Notebook: a nanobody against a DNA-binding response regulator

The target was a DNA-binding response regulator from the Terrabacteria group, possibly only one domain of it: MTATLNGEEIALTTREFSILDRLLSYPKQVFSRAQLMDEFWDSADAGNLRAVDVYITKLRQKLADCMDFDIVTVRGIGYKVVPR

The starting nanobody, with each chain numbered sequentially from its first residue: QVQLVESGGGSVQAGGSLRLSCAASGTLSNVNAMGWFRQAPGKEREGVAALVTFASLTYYADSVKGRFTVSLDNAKNTVYLQMNSLKPEDTALYYCAAGRRGFGYLFSAEGWDYWGQGTQVTVSA

All the structures and outcomes below were computed; they are model predictions, and nothing here has been tested at the bench.

Round 1. Predicted consequence of F54I: weakened binding, so the starting design remained the best design so far. Position 54 is in CDR2, where Phe54 had packed against the target's Leu24, Pro27, Phe69 and Pro83. The model could not place Ile54 with confidence. Isoleucine is just as greasy but has no aromatic ring, so the flat ring was probably what suited this hydrophobic patch.

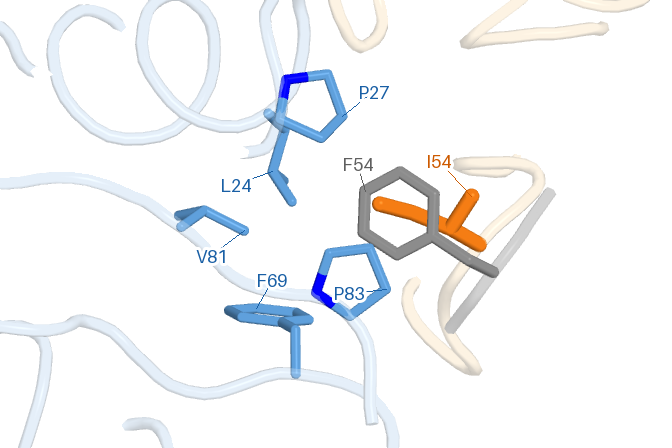
Close-up of F54I, with the old side chain in gray, the new one in orange and the target's Leu24, Pro27, Phe69, Val81 and Pro83 in blue. In every panel, a dashed line is a polar contact in that particular model; the text follows the consensus of the predictions, so the two can differ.

Round 2. Scoring S56N + G104A suggested roughly unchanged binding to the target, and neither change was kept. In CDR2, Ser56 had paired backbone to backbone with the target's Asn6 and hydrogen-bonded to Asp68. Asn56 kept the backbone links to both but lost the side chain's bond to Asp68. In CDR3, Gly104 had made no steady contact, while Ala104 gained a backbone hydrogen bond to Asp21. The small loss and small gain may have offset each other.

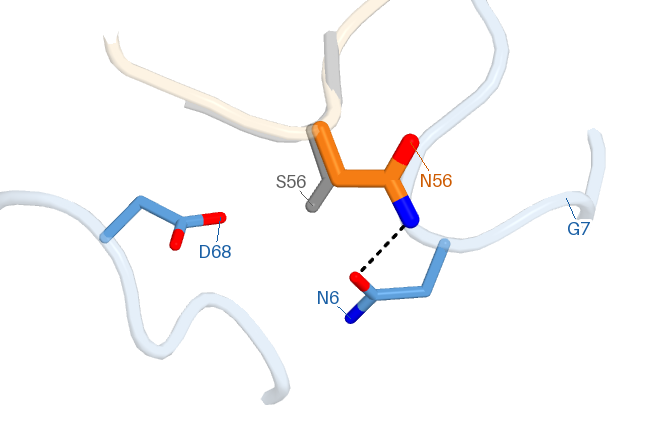
Close-up of S56N, showing the target's Asn6, Gly7 and Asp68.

Round 3. Due to L57T, the interaction was predicted to be undermined, and the best design so far kept its leucine. Leu57, in CDR2, had packed on the target's Leu5 and Phe69, both hydrophobic. Thr57 had no confident placement there. Threonine is smaller and more polar, which probably made it a poor substitute against such greasy neighbors.

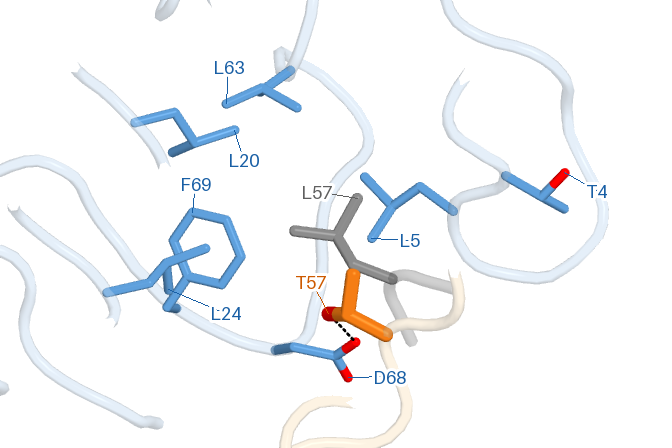
Close-up of L57T, showing the target's Thr4, Leu5, Leu20, Leu24, Leu63, Asp68 and Phe69.

Round 4. With R100P + Y105L, predicted binding held about steady, and the best design so far was left alone. Both positions are in CDR3. Arg100 had made no steady contact, and Pro100 only grazed the target's Ser25. Tyr105 had lightly touched Ser18; Leu105 lightly touched Met1 instead. With so little contact before or after, there was probably little to win or lose.

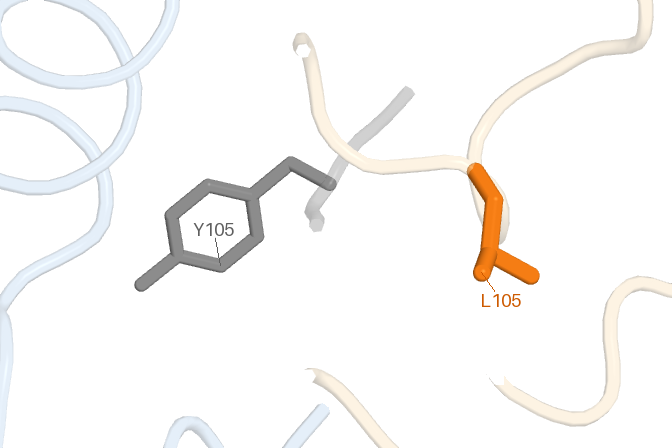
Close-up of Y105L, with the old binder laid onto the new pose and no target residue close enough to be drawn.

Round 5. The predicted verdict on F54T + T58Q was reduced binding, and neither change was carried forward. Both sit in CDR2. Phe54 had packed on the target's Leu24, Pro27, Phe69 and Pro83, and Thr58 had hydrogen-bonded to Thr4 through backbone and side chain alike. Neither replacement could be placed reliably. Thr54 is small and polar, a likely mismatch for the hydrophobic patch, but the pair was tried together and the share due to T58Q is unknown.

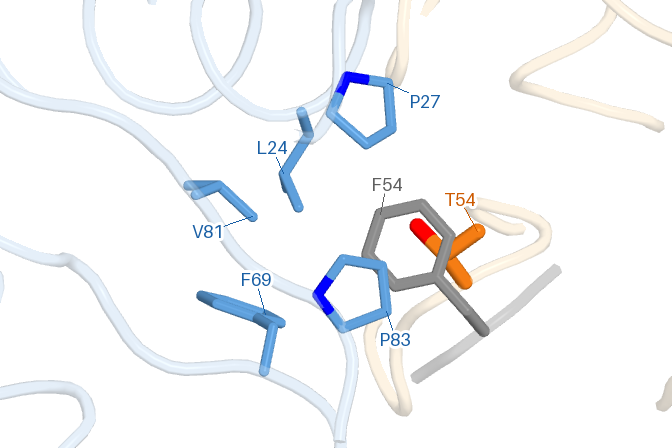
Close-up of F54T, showing the target's Leu24, Pro27, Phe69, Val81 and Pro83.

Round 6. Predicted consequence of F103H: strengthened binding, and the change was carried forward into a new best design so far. Phe103, in CDR3, had packed on the target's Asp21; His103 made only light contact with Asp21 and Phe40. More changed around it. Arg100 and Gly102 gained backbone hydrogen bonds to Ser25 and Arg22, and Arg101 formed a salt bridge with Asp21, while Asn32 in CDR1 lost its packing on Pro27. The gain therefore probably came from the resettled loop more than from the histidine's own contacts.

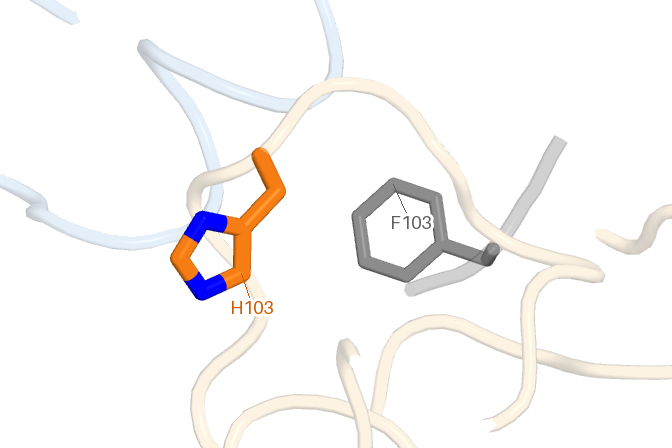
Close-up of F103H, with the old binder laid onto the new pose and no target residue close enough to be drawn.

Round 7. Scoring F54S suggested far poorer binding to the target, so Phe54 stayed in the best design so far. In that design the CDR2 phenylalanine packed on the target's Leu24, Pro27 and Pro83. Ser54 found no dependable position. Serine is tiny and polar, so it probably could not fill the space the ring had occupied.

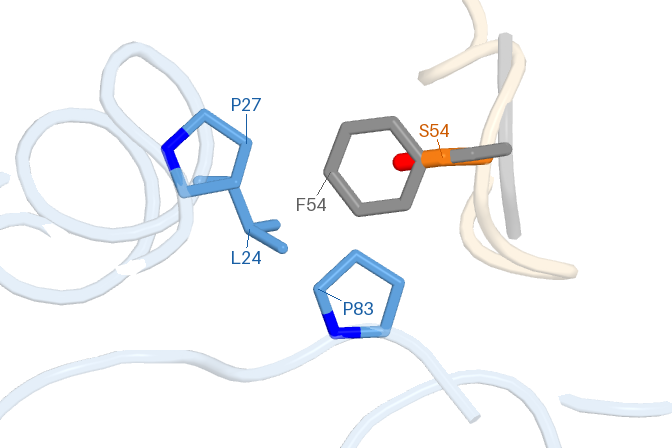
Close-up of F54S, showing the target's Leu24, Pro27 and Pro83.

Round 8. Due to S56T + F107Y, the interaction was predicted to be undermined, and both changes were dropped. In CDR2, Thr56 kept its bonds to the target's Asp68 and a hydrogen bond to Asn6 but lost the backbone-to-backbone pairing with Asn6. In CDR3, Tyr107 still packed on Met1, as Phe107 had, and Leu106 joined it there. However, backbone hydrogen bonds from Arg100, Gly102 and Gly104 disappeared, and Arg101 came near the target's Arg22, which has the same charge. The lost backbone bonds are a plausible reason, though the two changes cannot be separated.

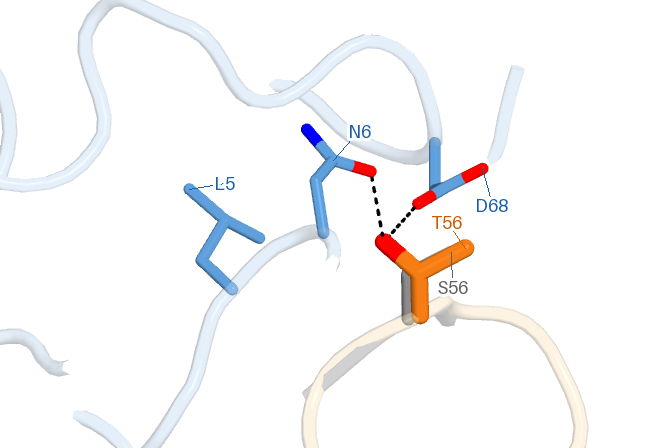
Close-up of S56T, showing the target's Leu5, Asn6 and Asp68.

Round 9. With F54Y + G102R + F107L, predicted binding weakened greatly, and the best design so far stood. Phe54 in CDR2 had packed on the target's Leu24, Pro27 and Pro83; in CDR3, Gly102 had made backbone hydrogen bonds to Arg22 and Ser25, and Phe107 had packed on Met1. None of the three new side chains was placed with confidence. Arg102 would have brought a positive charge toward the target's Arg22, a possible source of trouble, but no single change can be blamed.

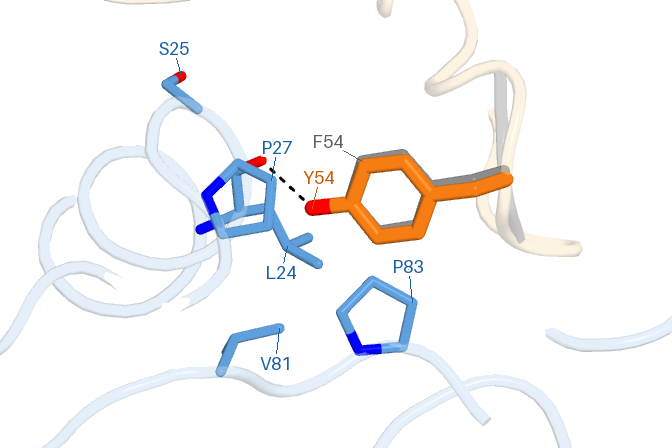
Close-up of F54Y, showing the target's Leu24, Ser25, Pro27, Val81 and Pro83.

Round 10. The predicted verdict on A55K + L57F was severely reduced binding, and neither change was kept. These CDR2 neighbors had both lain against the target: Ala55 on Asp68 and Phe69, Leu57 on Leu5 and Phe69. The poses of Lys55 and Phe57 were both uncertain. Lysine's charge is opposite to that of Asp68, yet this brought no predicted benefit. Both replacements are bulkier, so crowding is a reasonable guess, without showing which one mattered more.

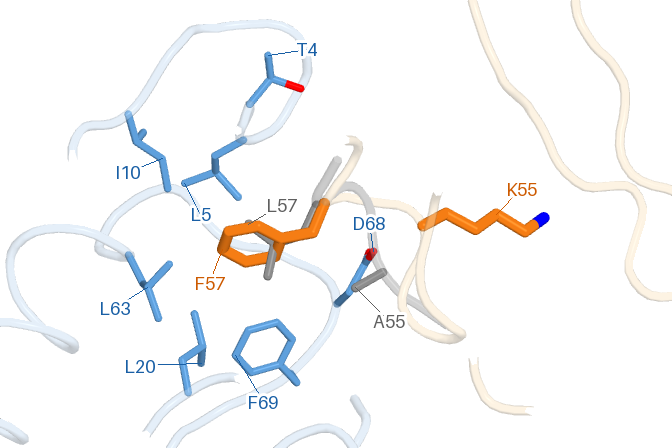
Close-up of L57F and A55K, showing the target's Thr4, Leu5, Ile10, Leu20, Leu63, Asp68 and Phe69.

Round 11. Predicted consequence of Y59I: weakened binding, so the best design so far kept Tyr59. This CDR2 residue had packed on the target's Met1, Ala3 and Phe17, and Ile59 packed on the same residues. The losses were next door: Leu57 no longer packed on Leu5 and Phe69, and Thr58 lost a hydrogen bond to Thr4. New contacts from Asn32, Arg101 and Tyr105 evidently did not compensate. The disturbed neighbors probably explain the result better than position 59's own contacts.

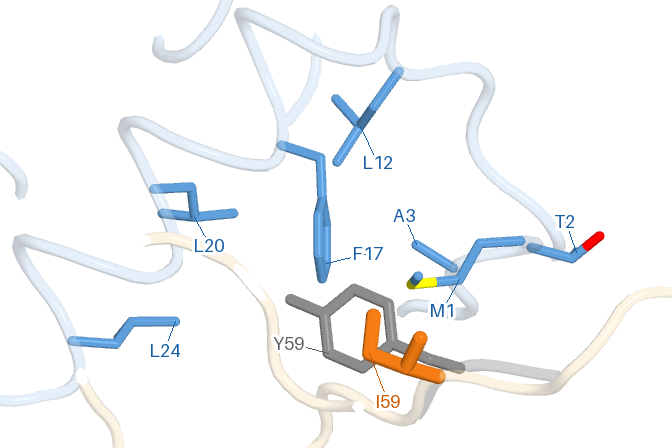
Close-up of Y59I, showing the target's Met1, Thr2, Ala3, Leu12, Phe17, Leu20 and Leu24.

Round 12. Scoring F54Y + T58H + R101N suggested better binding to the target, and all three changes entered the best design so far. In CDR2, Tyr54 packed on the target's Leu24, Pro27 and Pro83 as Phe54 had, and its side chain added a hydrogen bond to the backbone of Leu24. His58 kept the backbone pairing with Thr4 but not the other hydrogen bond. In CDR3, Asn101 gave up the salt bridge with Asp21 and kept its backbone bond to Ser25, while Gly104 lost one to Ser18. Tyrosine's polar group on a retained ring is the likeliest help, though the three were never separated.

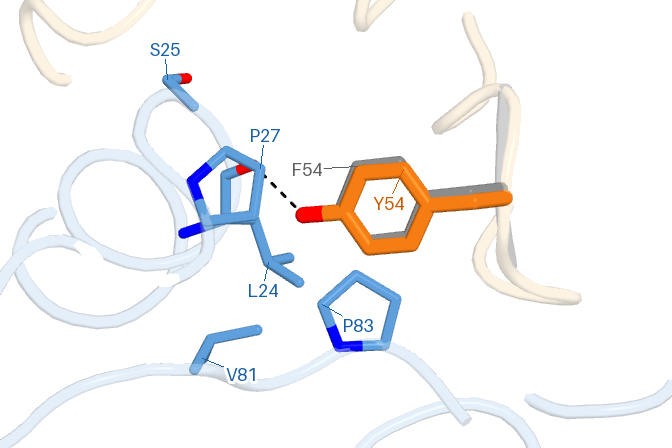
Close-up of F54Y, showing the target's Leu24, Ser25, Pro27, Val81 and Pro83.

Round 13. Due to S56V + L57F, the interaction was predicted to be badly undermined, and the best design so far was unchanged. In CDR2, Val56 kept its backbone bonds to the target's Asn6 and Asp68 but lost the side chain's hydrogen bond to Asn6. Phe57 left Phe69 and packed on Ala3, Leu5, Ile10, Leu20 and Leu24. In CDR3, Asn101 gained packing on Tyr26 and Arg100 lost a backbone bond to Ser25. Phe57 looked well buried among hydrophobic residues, so these contacts do not explain so large a drop.

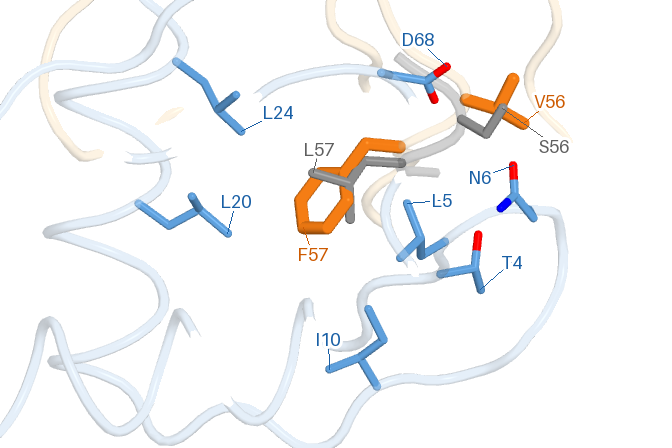
Close-up of L57F and S56V, showing the target's Thr4, Leu5, Asn6, Ile10, Leu20, Leu24 and Asp68.

Round 14. With N32D + R100L + L106F, predicted binding weakened greatly, and none of the changes was kept. In CDR1, the side chain of Asn32 had hydrogen-bonded to the backbone of the target's Ser25. In CDR3, Arg100 had bonded to Ser25 through its backbone and packed on Ser25 and Tyr26, and Leu106 had packed on Phe17. None of the replacements settled into a trustworthy pose. Losing two anchors around Ser25 at once may have mattered, but the combination hides each change's share.

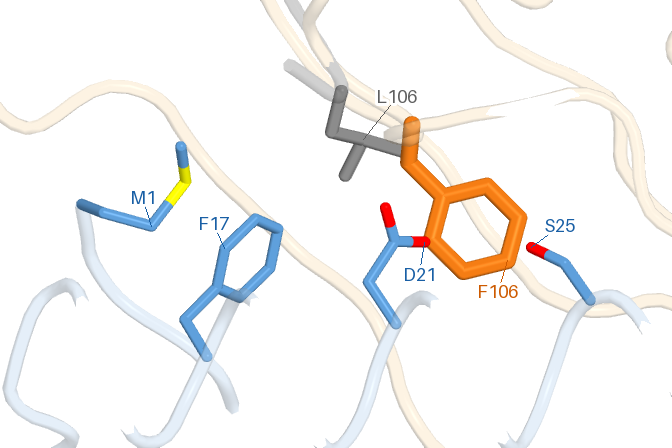
Close-up of L106F, showing the target's Met1, Phe17, Asp21 and Ser25.

Round 15. The predicted verdict on Y105M + F107R was improved binding, and both changes were carried into the best design so far. Both are in CDR3. Tyr105 had only brushed the target's Asp21, whereas Met105 packed on Phe17. Phe107 had packed on Met1; Arg107 packed on Met1 and Phe17. Leu106 moved from Phe17 to Met1, and Arg100 lost its backbone bond to Ser25. Methionine's greasy side chain against Phe17 is a sensible partial reason, but the changes were not tested apart.

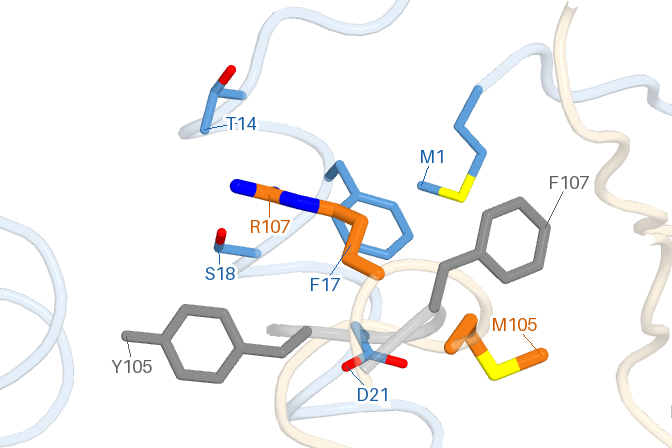
Close-up of F107R and Y105M, showing the target's Met1, Thr14, Phe17, Ser18 and Asp21.

Round 16. Predicted consequence of R107W: weakened binding, so Arg107 stayed. In CDR3, Trp107 packed on the target's Met1 and Phe17, as the arginine had, and also on Thr14. Asp62, in the framework, gained packing on Met1. Nothing in these contacts accounts for the loss.

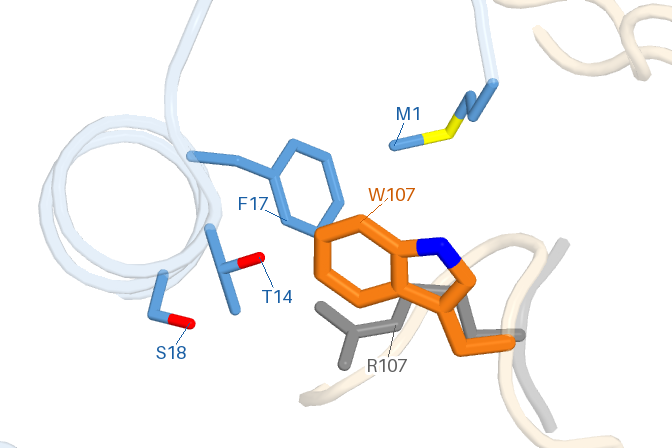
Close-up of R107W, showing the target's Met1, Thr14, Phe17 and Ser18.

The overall best was the design from round 15, predicted to bind far better than the start. It carried F54Y + T58H + R101N + F103H + Y105M + F107R: QVQLVESGGGSVQAGGSLRLSCAASGTLSNVNAMGWFRQAPGKEREGVAALVTYASLHYYADSVKGRFTVSLDNAKNTVYLQMNSLKPEDTALYYCAAGRNGHGMLRSAEGWDYWGQGTQVTVSA

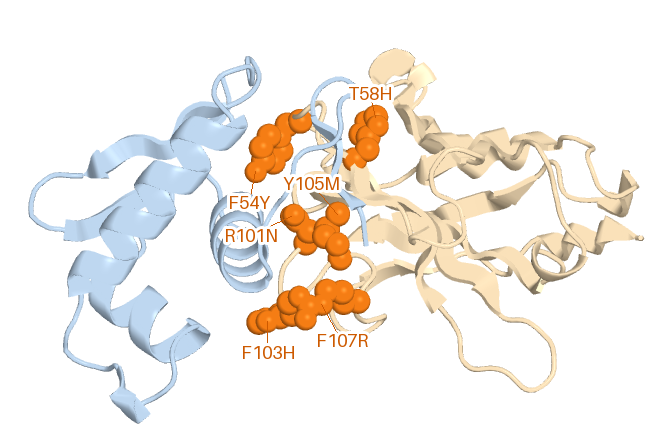
The whole final complex, with the target in pale blue, the binder in pale orange and the side chains that differ from the start shown as orange spheres.

What this target wants from a binder, as far as the predictions favor anything, begins with CDR2. Position 54 calls for an aromatic ring against the target's Leu24, Pro27 and Pro83. Isoleucine and serine each fared worse there alone, and threonine did so alongside another change. Tyrosine appeared in one losing combination and one winning one, so it is favored but not proven to be the cause. Position 57 favors leucine, facing Leu5 and Phe69: threonine alone was worse, and phenylalanine was part of two heavy losses. Tyr59 was preferred to isoleucine over Met1, Ala3 and Phe17.

Beside them, position 56 seems to suit a small polar residue that keeps its backbone pairing with Asn6. Serine stayed throughout, asparagine was tolerated in a pair, and threonine and valine appeared only in losing pairs. At position 58, histidine was accepted within a winning trio, with its backbone still paired to Thr4.

CDR3 appears to work largely through backbone hydrogen bonds around the target's Arg22, Ser25 and Asp21, which makes a loop that settles well worth protecting. His103 is the one CDR3 change favored on its own. Met105 and Arg107, lying against Met1 and Phe17, were favored as a pair, and tryptophan at 107 was worse than arginine.

The predictions advise against small or polar side chains at 54, against exchanging Leu57, and, more tentatively, against lysine at 55 or arginine at 102, each seen only in a losing combination. Round 13 adds a caution: more hydrophobic contact in a model does not guarantee better predicted binding.